The target is an N-acetyltransferase from Asticcacaulis, possibly a single domain of it; enzymes of this family move an acetyl group from acetyl-CoA onto an amine.

Target sequence: MATAVIDNTAESRFELSVEGETAYADYHVIGDTLYIDYVYAPDALRGTGAAGKLMQGLVDTVSDRPQKIVPICGYAAAWLKRHRL

The binder is a nanobody, and its residues are counted straight along the chain, not by an antibody scheme.

Starting design: QVQLQESGGGLVQPGGSLRLSCAASGSTSSIRNIGWYRQVPGKERELVATIMKDGDTFFADSARGRFTISRGNAKNTVYLQMNNLKPEDTAVYYCWSLSRTGGSRQTWGQGTQVTVSS

Backbone model:
Amino acid sequence: MATAVIDNTAESRFELSVEGETAYADYHVIGDTLYIDYVYAPDALRGTGAAGKLMQGLVDTVSDRPQKIVPICGYAAAWLKRHRL
Amino acid sequence: QVQLQESGGGLVQPGGSLRLSCAASGSTSSIRNIGWYRQVPGKERELVATIMKDGDTFFADSARGRFTISRGNAKNTVYLQMNNLKPEDTAVYYCWSLSRTGGSRQTWGQGTQVTVSS
Repeated sequence: MATAVIDNTAESRFELSVEGETAYADYHVIGDTLYIDYVYAPDALRGTGAAGKLMQGLVDTVSDRPQKIVPICGYAAAWLKRHRL
Repeated sequence: QVQLQESGGGLVQPGGSLRLSCAASGSTSSIRNIGWYRQVPGKERELVATIMKDGDTFFADSARGRFTISRGNAKNTVYLQMNNLKPEDTAVYYCWSLSRTGGSRQTWGQGTQVTVSS
């Protein structure tokens, strides 16, 4: 069962849980810049689109804030480029 | 815990080169990403370059083409090679790492001063 992408501010990461498995996008914030540092999906979620759903939820959440996104992680950078973000 | 110590800063003329080193110690197997930020007084820290555990690299626009980032043979040292330095590269350079040990996910070094001046 998939849940919505959440912003776990206590751990500084966005999370997406699917049937007990959780994908993460670690971040840190300096000023108005949110740096995406690492994107992880467990093996059980590979090929399911979970990392893409996680990235979309992250972008949707941050779009409501006065922040810009800088993708340090190669996966995040490629994803944002493909989605013209 | 992870500890980071920078070295290699100093005074260099415009057009010159400097190589910064960051030695990581402690729970280094937990490091996912490591790299360099810099700070000019009165401004926020800004990204320079990072290298992931798998070797993937990222560079800020200001660094691309002039700086390179690499790991040492032992993998616990990260180097920032800075070429064609300009006065606007003058800053305190901080090593930074992301790991998943203990309570803190980020670790910062104490910083090393780089000054590019005639």

Every structure and every binding outcome described here is a computer prediction; nothing was measured.

How does the starting design sit? It covers a strand-rich face of the target. Near the middle, the binder's framework Tyr37 hydrogen-bonds to target His28 and rests against Ile30 and Tyr35. Framework Leu47 touches Tyr35 and Ile72, while Glu44 and Trp108 lie against Ile30. From CDR2, Phe58 covers Val70, Pro71 and Ile72, and Met52 meets Tyr38, as does Arg32 of CDR1. Asn33, also in CDR1, hydrogen-bonds to the backbone of Asp37. CDR3 brings Trp96 to His28 and Asp37, Leu98 to Asp26 and Asp37, and Gln106 to His28. Its Arg100 forms a salt bridge with Asp26, though target Arg13, of like charge, is close by.

Each step mutates the template, meaning the best design so far.

Step 1: T50Y

Problem: Position 50 is in CDR2. What happens when its small threonine becomes a large, aromatic tyrosine?

Solution: Predicted binding is weaker, and the template stays. Thr50 only grazes target Ile72, whereas Tyr50 rests firmly against it. Yet Met52 loses its contact with Tyr38. Perhaps the larger ring crowds its neighbours, so that one contact is bought with another.

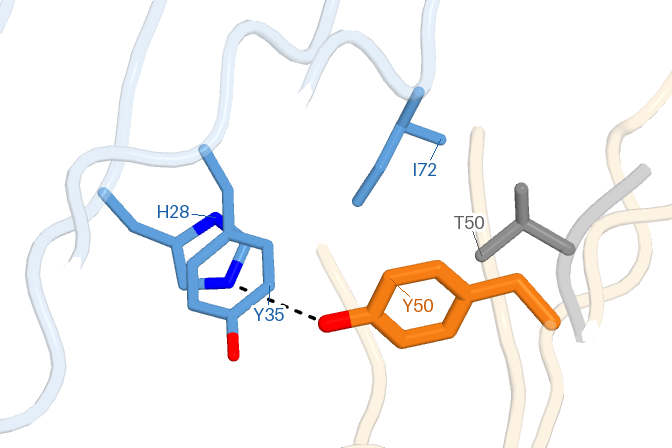
T50Y beside target His28, Tyr35 and Ile72, with the old side chain gray, the new one orange and the target's residues blue. Here and below, any dashes link polar atoms that lie close in one sampled model; only those that persist from model to model count as bonds in the text.

Step 2: R32G/F58R/Q106L

Problem: Now one mutation falls in each CDR. Arg32 shrinks to glycine, Phe58 becomes a charged arginine, and Gln106 becomes a nonpolar leucine. Does the set help?

Solution: The modelled interface deteriorates, so the template is kept. Gly32 has no steady contact where Arg32 met Tyr38. Arg58 hydrogen-bonds to the backbone of Ile72 and lies against that residue, but Phe58's contacts with Val70 and Pro71 are gone. Leu106 still touches His28, and Met52 moves from Tyr38 to Ile72 and Cys73. A charged chain probably suits the nonpolar patch less well than a phenyl ring, but the three effects can't be separated.

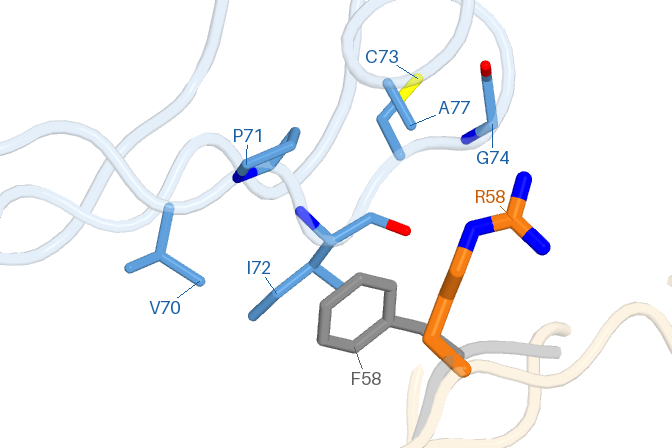
F58R near target Val70, Pro71, Ile72, Cys73, Gly74 and Ala77.

Step 3: R32H/T50R/F58H

Problem: Two positions in this set are familiar, with new side chains: histidine at 32 and 58, arginine at 50. Can this more polar trio hold the site?

Solution: No: predicted binding is much weaker, and the template is unchanged. The model doesn't settle on a trustworthy placement, so the new contacts can't be read. What is at stake is clearer, namely Arg32 on Tyr38 and Phe58 on Val70, Pro71 and Ile72. Polar replacements may serve that nonpolar patch poorly, though no single mutation can be blamed.

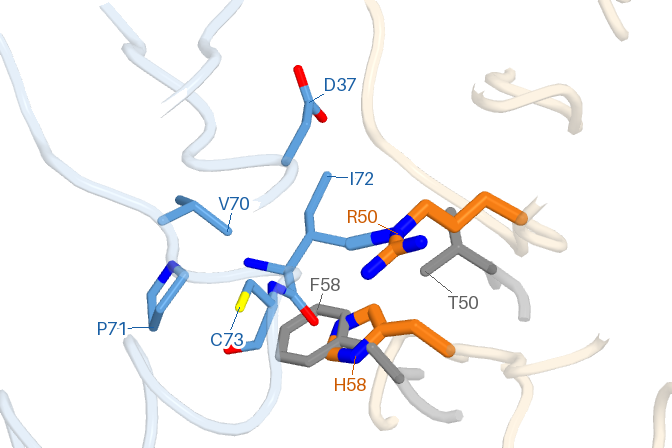
F58H and T50R near target Asp37, Val70, Pro71, Ile72 and Cys73.

Step 4: R105I

Problem: Arg105 is in CDR3. What does it cost, or gain, to trade its charge for a nonpolar isoleucine?

Solution: Almost nothing: predicted binding is about the same, and the template stays. Neither Arg105 nor Ile105 keeps a steady contact with the target, which probably explains the indifference.

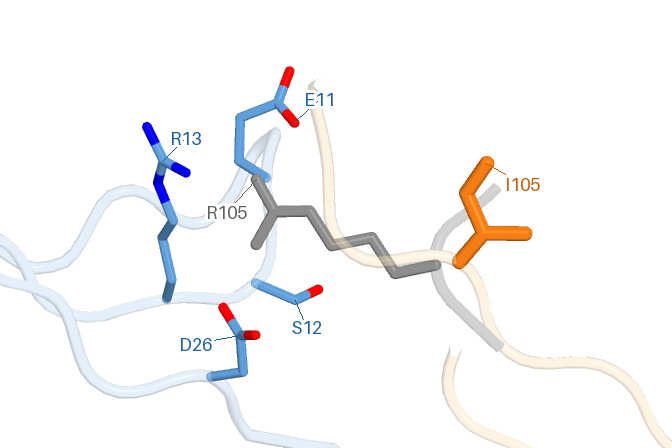
R105I with target Glu11, Ser12, Arg13 and Asp26 nearby.

Step 5: D56V/R100L/R105S

Problem: Three charged residues go at once, Asp56 in CDR2 and Arg100 and Arg105 in CDR3. Can the template spare them?

Solution: Predicted binding is weaker, and the mutations are dropped. Asp56 merely brushes Gly74, and Arg105 has no steady contact, but Arg100 holds the salt bridge with Asp26. Leucine carries no charge to replace it, which is a plausible part of the loss. The new pose is too uncertain to say more.

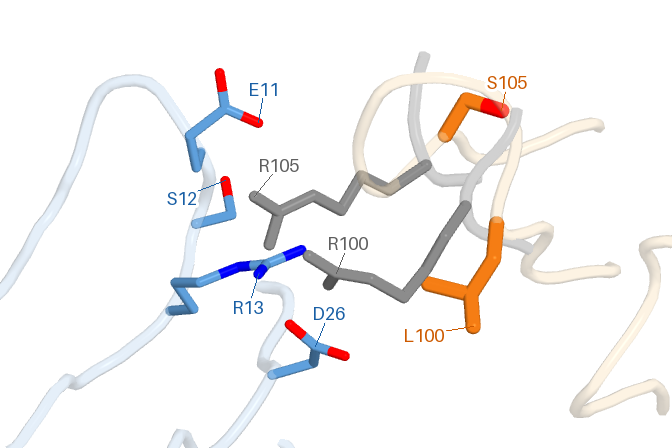
R100L and R105S beside target Glu11, Ser12, Arg13 and Asp26.

Step 6: N33I/F58Y/G102S

Problem: In CDR1, Asn33 becomes a nonpolar isoleucine. In CDR2, Phe58 gains a hydroxyl as tyrosine, and in CDR3 Gly102 becomes serine. Which way does the balance tip?

Solution: Predicted binding is stronger, and all three mutations enter the template. Asn33's hydrogen bond to the backbone of Asp37 gives way to Ile33 resting against the same residue. Tyr58 keeps Val70 and Ile72 but not Pro71, and Ser102 just reaches Glu11. Tyr58 may do well because it stays aromatic, but the gain belongs to the set, and the contacts don't show who earns it.

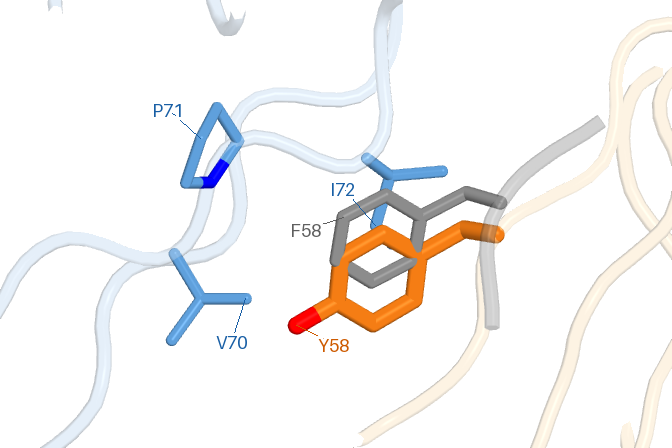
F58Y over target Val70, Pro71 and Ile72.

Step 7: S104I

Problem: Ser104 is a small polar residue in CDR3. Does a bulkier, nonpolar isoleucine do better there?

Solution: The prediction hardly moves, and the template stays as it was. Ser104 skims Glu11, Ser12 and Tyr27, while Ile104 sits closely on Ser12 and His28. Meanwhile Arg100 gains a salt bridge with Glu11 but no longer lies against Asp26. Perhaps these changes offset one another.

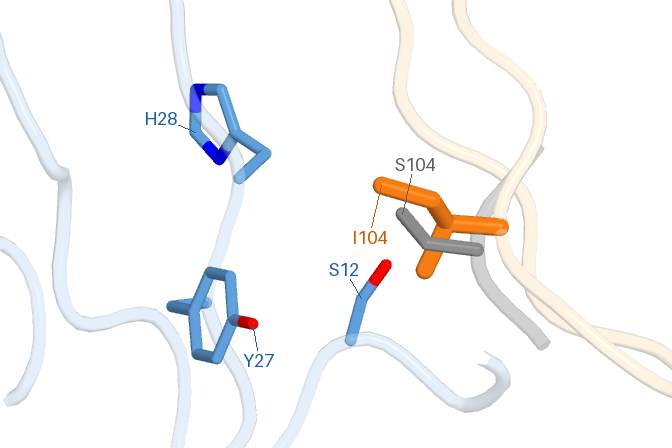
S104I beside target Ser12, Tyr27 and His28.

Step 8: T50V

Problem: Back to position 50, this time with a side chain about as large as threonine. What does valine change by replacing the hydroxyl with a methyl?

Solution: A great deal: predicted binding is much stronger, and V50 joins the template. Both Thr50 and Val50 rest against Ile72, so the contacts alone don't account for the size of the gain. A fair inference is that a small, wholly nonpolar side chain suits this nonpolar neighbour, without the bulk of Step 1's tyrosine.

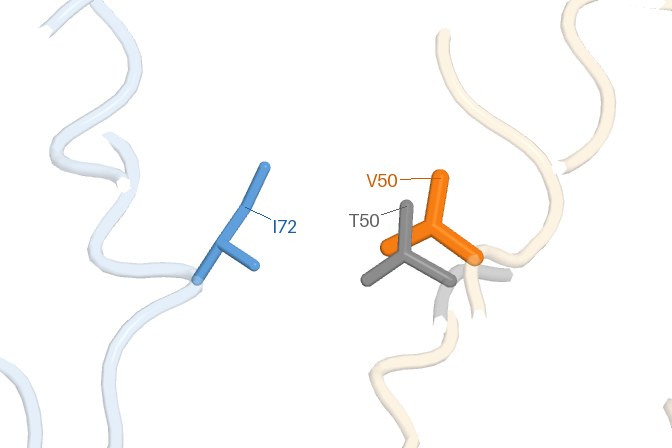
T50V facing target Ile72.

Step 9: G103N

Problem: Gly103 in CDR3 has no side chain at all. Can the loop accept asparagine there?

Solution: The modelled interface deteriorates badly, and glycine is retained. The backbone of Gly103 hydrogen-bonds to Glu11; with Asn103 that bond is gone, leaving only light touches on Ala10 and Glu11. Leu98 also loses His28, and Gln106 loses its hydrogen bond to the backbone of Val29. The added side chain probably disturbs a loop that relies on glycine's small size.

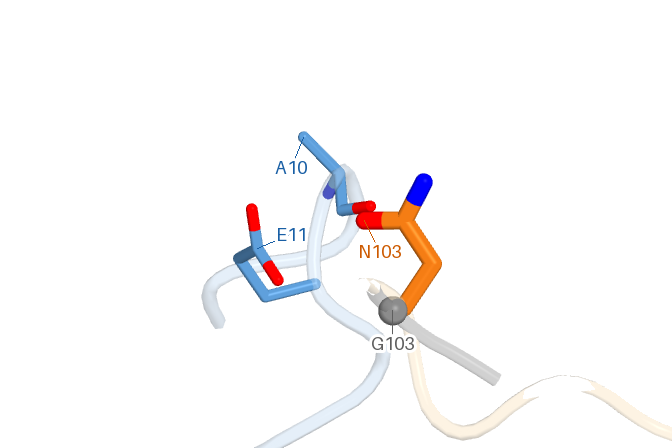
G103N beside target Ala10 and Glu11.

Step 10: M52F/S104I

Problem: S104I returns, now on a template with Val50, and it comes with M52F, which puts an aromatic ring in CDR2. Does the pair achieve more than S104I did alone?

Solution: Yes, predicted binding is stronger, and both mutations are carried forward. Phe52 rests against Ile72 as Met52 did. Ile104 again settles on Ser12 and His28, where Ser104 had only passing contacts. Since S104I made little difference earlier, Phe52 may matter here, but the template has changed since then and the pair isn't separated.

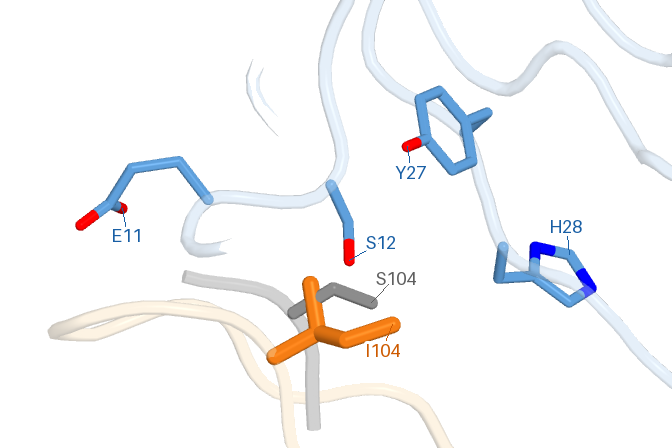
S104I beside target Glu11, Ser12, Tyr27 and His28.

Step 11: S102L/I104T

Problem: Two CDR3 positions trade character. Ser102 becomes a nonpolar leucine, and Ile104 becomes a smaller, more polar threonine. Is that a fair exchange?

Solution: Predicted binding is weaker, so the template is unchanged. Leu102 only brushes Glu11, just as Ser102 does. Thr104 gives up Ile104's close contact with Ser12 and His28 for faint touches on Glu11, Ser12 and Tyr27. The smaller, more polar side chain probably fills that spot less well, though S102L may contribute.

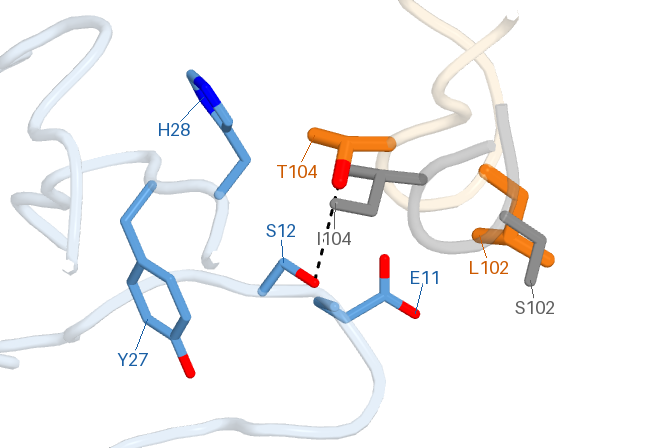
I104T and S102L near target Glu11, Ser12, Tyr27 and His28.

Step 12: I104N

Problem: What if position 104 alone is changed, to a polar asparagine?

Solution: The modelled interface deteriorates, and Ile104 stays. Asn104 touches Glu11, Ser12, Asp26 and Tyr27 only lightly, and Ile104's hold on Ser12 and His28 is lost. Around it, Leu98 leaves His28, and Arg100 loses its hydrogen bonds to the backbone of Glu11 and Ser12 and comes near the like-charged Arg13. Nonpolar bulk at 104 seems to help keep this part of CDR3 in place.

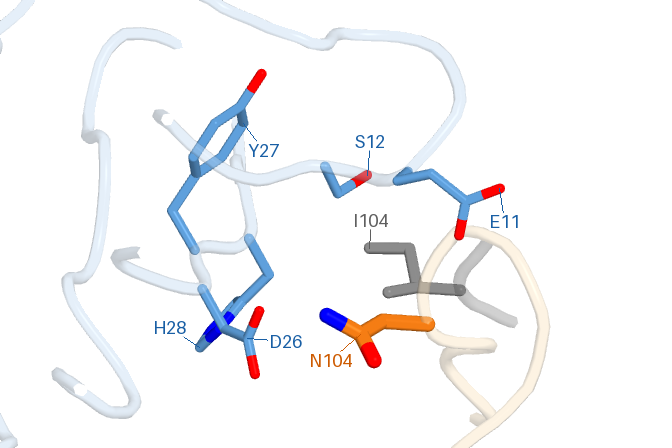
I104N with target Glu11, Ser12, Asp26, Tyr27 and His28.

Step 13: Y58D/L98Y/G103R

Problem: An acid replaces Tyr58 in CDR2, while CDR3 takes a tyrosine at 98 and an arginine at 103. Can new polar contacts pay for the change?

Solution: Not in this prediction: binding is weaker, and the template stays. Tyr98 does hydrogen-bond to Asp26 and touches Asp37 and Tyr38, and Arg32 gains a hydrogen bond to Tyr38. But Asp58 loses Ile72, Arg103 lacks Gly103's backbone hydrogen bond to Glu11, and Leu98's contact with His28 disappears. The whole binder also shifts on the target, so the loss can't be pinned on one residue.

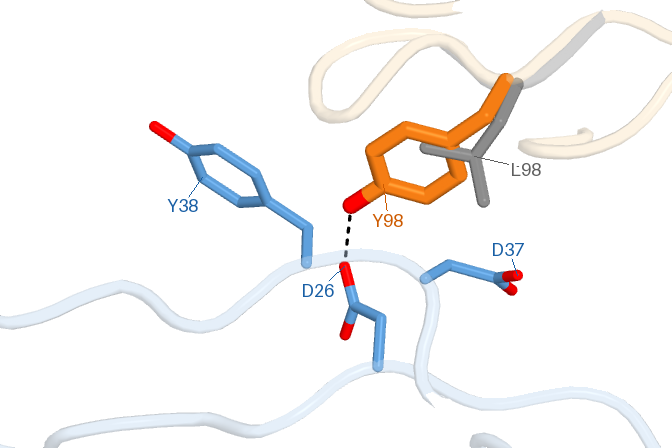
L98Y near target Asp26, Asp37 and Tyr38, with the old binder laid onto the new pose.

Step 14: W96T/R100G

Problem: Two large CDR3 side chains are cut down, Trp96 to threonine and Arg100 to glycine. How much do they matter together?

Solution: Very much: predicted binding is far weaker, and both originals remain. Trp96 covers His28 and Ile30. Arg100 has a salt bridge with Asp26 and hydrogen bonds to the backbone of Glu11 and Ser12. Neither replacement has the size or charge to do the same. The resulting pose is unreliable, and the two losses can't be weighed separately.

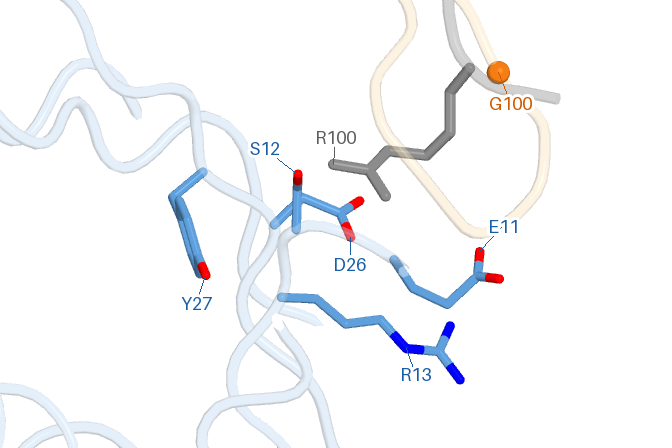
R100G beside target Glu11, Ser12, Arg13, Asp26 and Tyr27.

Step 15: W96E

Problem: Now Trp96 changes alone, to a negatively charged glutamate. Is the ring itself needed?

Solution: It appears so, since predicted binding is weaker and the template keeps Trp96. Glu96 only skims His28 and Ile30, where the tryptophan rests solidly on both. Gln106 loses its hydrogen bond to the backbone of Val29, and Val50's firmer contact with Ile72 doesn't make up the difference. A charged chain is likely a poor substitute for a broad aromatic one beside Ile30.

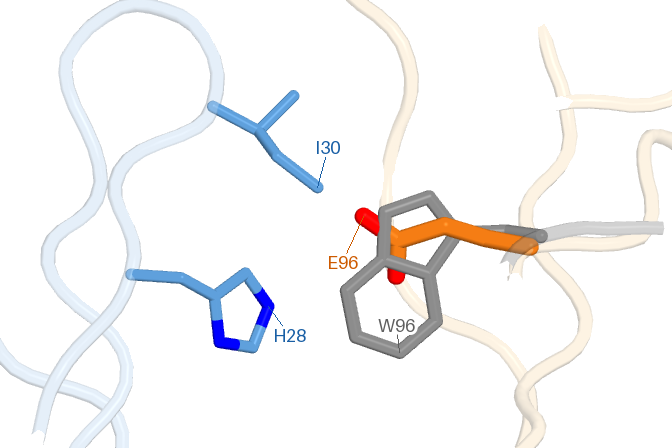
W96E over target His28 and Ile30.

Step 16: F52K/R100N

Problem: A positive charge appears in CDR2, as lysine at 52, and another vanishes from CDR3, as asparagine at 100. Does the move pay?

Solution: Predicted binding falls sharply, and the template stands. Lys52 still lies against Ile72 and adds a hydrogen bond to its backbone. Asn100, however, has no steady contact, so the salt bridge with Asp26 and the bonds to the backbone of Glu11 and Ser12 are lost. Gly103's bond to Glu11 and Ile104's contact with His28 go too. The lost charge at 100 is a likely factor, but F52K isn't cleared.

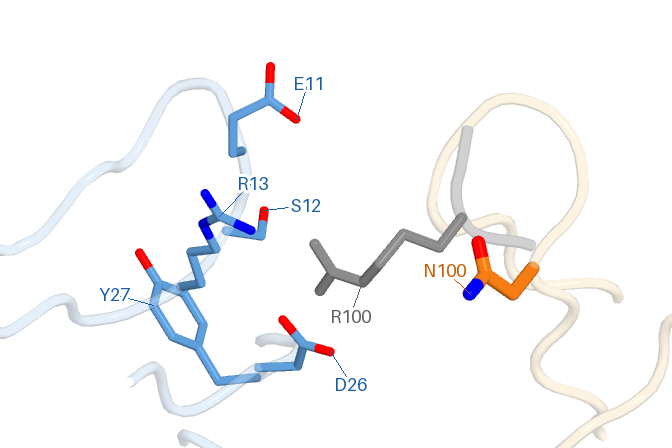
R100N near target Glu11, Ser12, Arg13, Asp26 and Tyr27.

Step 17: V50N/G103S

Problem: Val50 becomes a polar asparagine, and Gly103 takes serine, one of the smallest side chains. Is either change gentle enough?

Solution: Together they aren't: the modelled interface deteriorates, and neither is kept. Asn50 grazes Ile72 much as Val50 does in this template. Ser103 lacks the backbone hydrogen bond to Glu11, and a new salt bridge from Arg32 to Asp26 doesn't rescue the prediction. Polarity at 50 and extra bulk at 103 may both count against the pair.

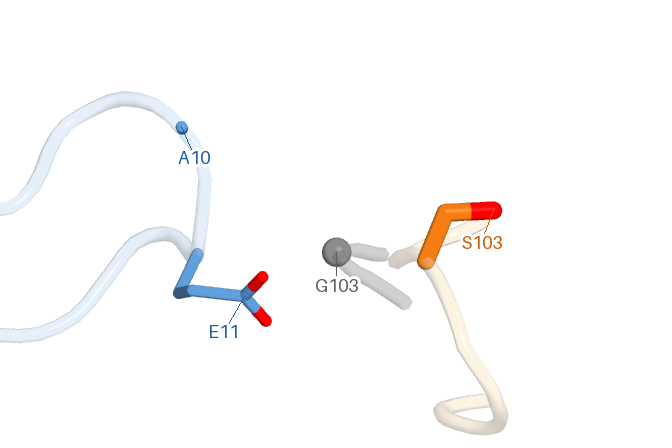
G103S beside target Ala10 and Glu11.

Step 18: R100W/G103L/I104S

Problem: Three CDR3 residues near one another change together: tryptophan at 100, leucine at 103, serine at 104. Can an aromatic ring stand in for the arginine here?

Solution: Predicted binding is much weaker, and the template is retained. None of the three new residues keeps a steady contact. Arg100's polar bonds, Gly103's link to Glu11 and Ile104's place on Ser12 and His28 all vanish, as do Leu98's contact with His28 and Gln106's bond to the backbone of Val29. Tryptophan has no charge to offer Asp26, though the damage is shared.

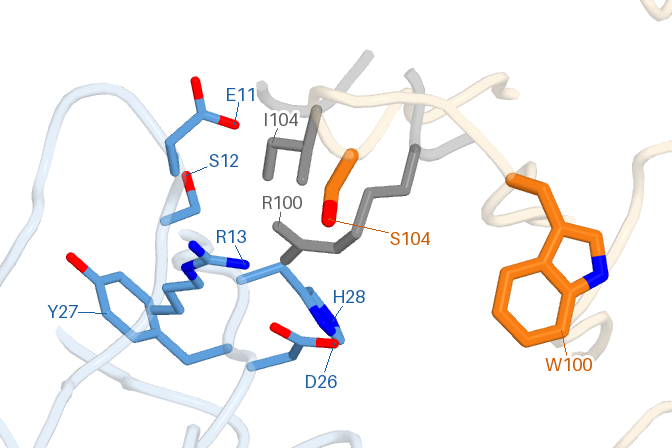
R100W and I104S near target Glu11, Ser12, Arg13, Asp26, Tyr27 and His28.

Step 19: F52Y/R100W/T101S

Problem: Tryptophan at 100 is tried again, with tyrosine at 52 and serine at 101. Can a richer CDR2 contact carry it?

Solution: Predicted binding is still weaker, so the template doesn't change. Tyr52 hydrogen-bonds to the backbone of Asp37, Ile72 and Cys73 and touches Tyr38 and Ile72. Trp100, though, has no steady contact, and position 101 has none before or after. Gly103's bond to Glu11, Leu98's contact with His28 and Ile104's with Ser12 are lost. The gains in CDR2 apparently don't repay the losses in CDR3, though the mutations aren't tested apart.

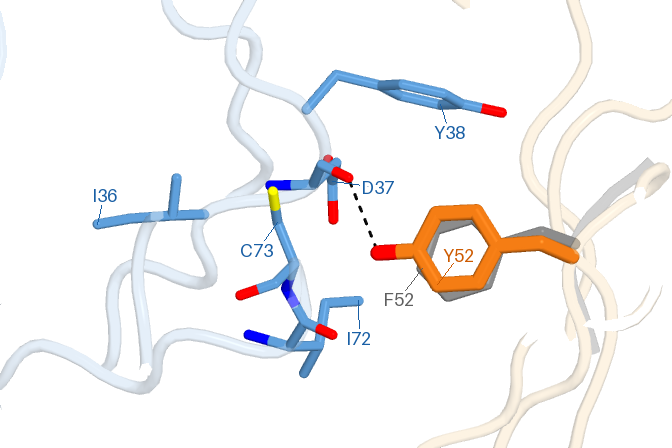
F52Y beside target Ile36, Asp37, Tyr38, Ile72 and Cys73.

What this target wants

The best design overall is the template left after Step 10, which carries N33I/T50V/M52F/F58Y/G102S/S104I. Its predicted binding is far stronger than that of the starting design.

Final design: QVQLQESGGGLVQPGGSLRLSCAASGSTSSIRIIGWYRQVPGKERELVAVIFKDGDTYFADSARGRFTISRGNAKNTVYLQMNNLKPEDTAVYYCWSLSRTSGIRQTWGQGTQVTVSS

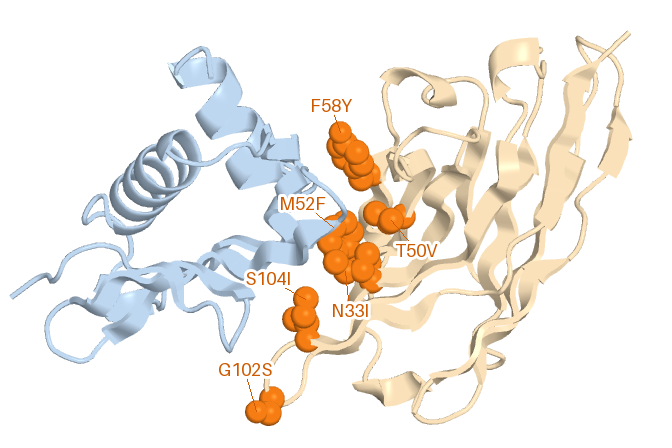
The whole final complex, with the target pale blue, the binder pale orange, and the side chains that differ from the start shown as orange spheres.

The predictions favor a binder that meets this target in two ways. Around Ile72, CDR2 should be nonpolar or aromatic. Position 50 wants something small and nonpolar: valine gives a large gain by itself, tyrosine alone is worse, and arginine and asparagine appear only in losing sets. Phenylalanine at 52 and tyrosine at 58 both arrive in winning sets, so their own shares are unproven. Charged replacements at either position appear only in sets that lose.

CDR3 needs more varied chemistry. Trp96 should stay broad and aromatic over His28 and Ile30, since glutamate alone weakens the prediction. Arg100 is best kept for its charge opposite Asp26; every set that removes it loses, though it is never changed alone. Position 103 should remain glycine: asparagine alone is very costly, and arginine, serine and leucine all sit in losing sets. At 104, isoleucine adds little when first tried, but once it is in the template, asparagine alone is worse. Position 105, which has no steady contact, accepts isoleucine without penalty.

Finally, a new contact isn't proof of a better binder. Tyr50 and Tyr52 both gain contacts in designs predicted to bind less well, so a mutation is best judged by what the rest of the interface gives up for it.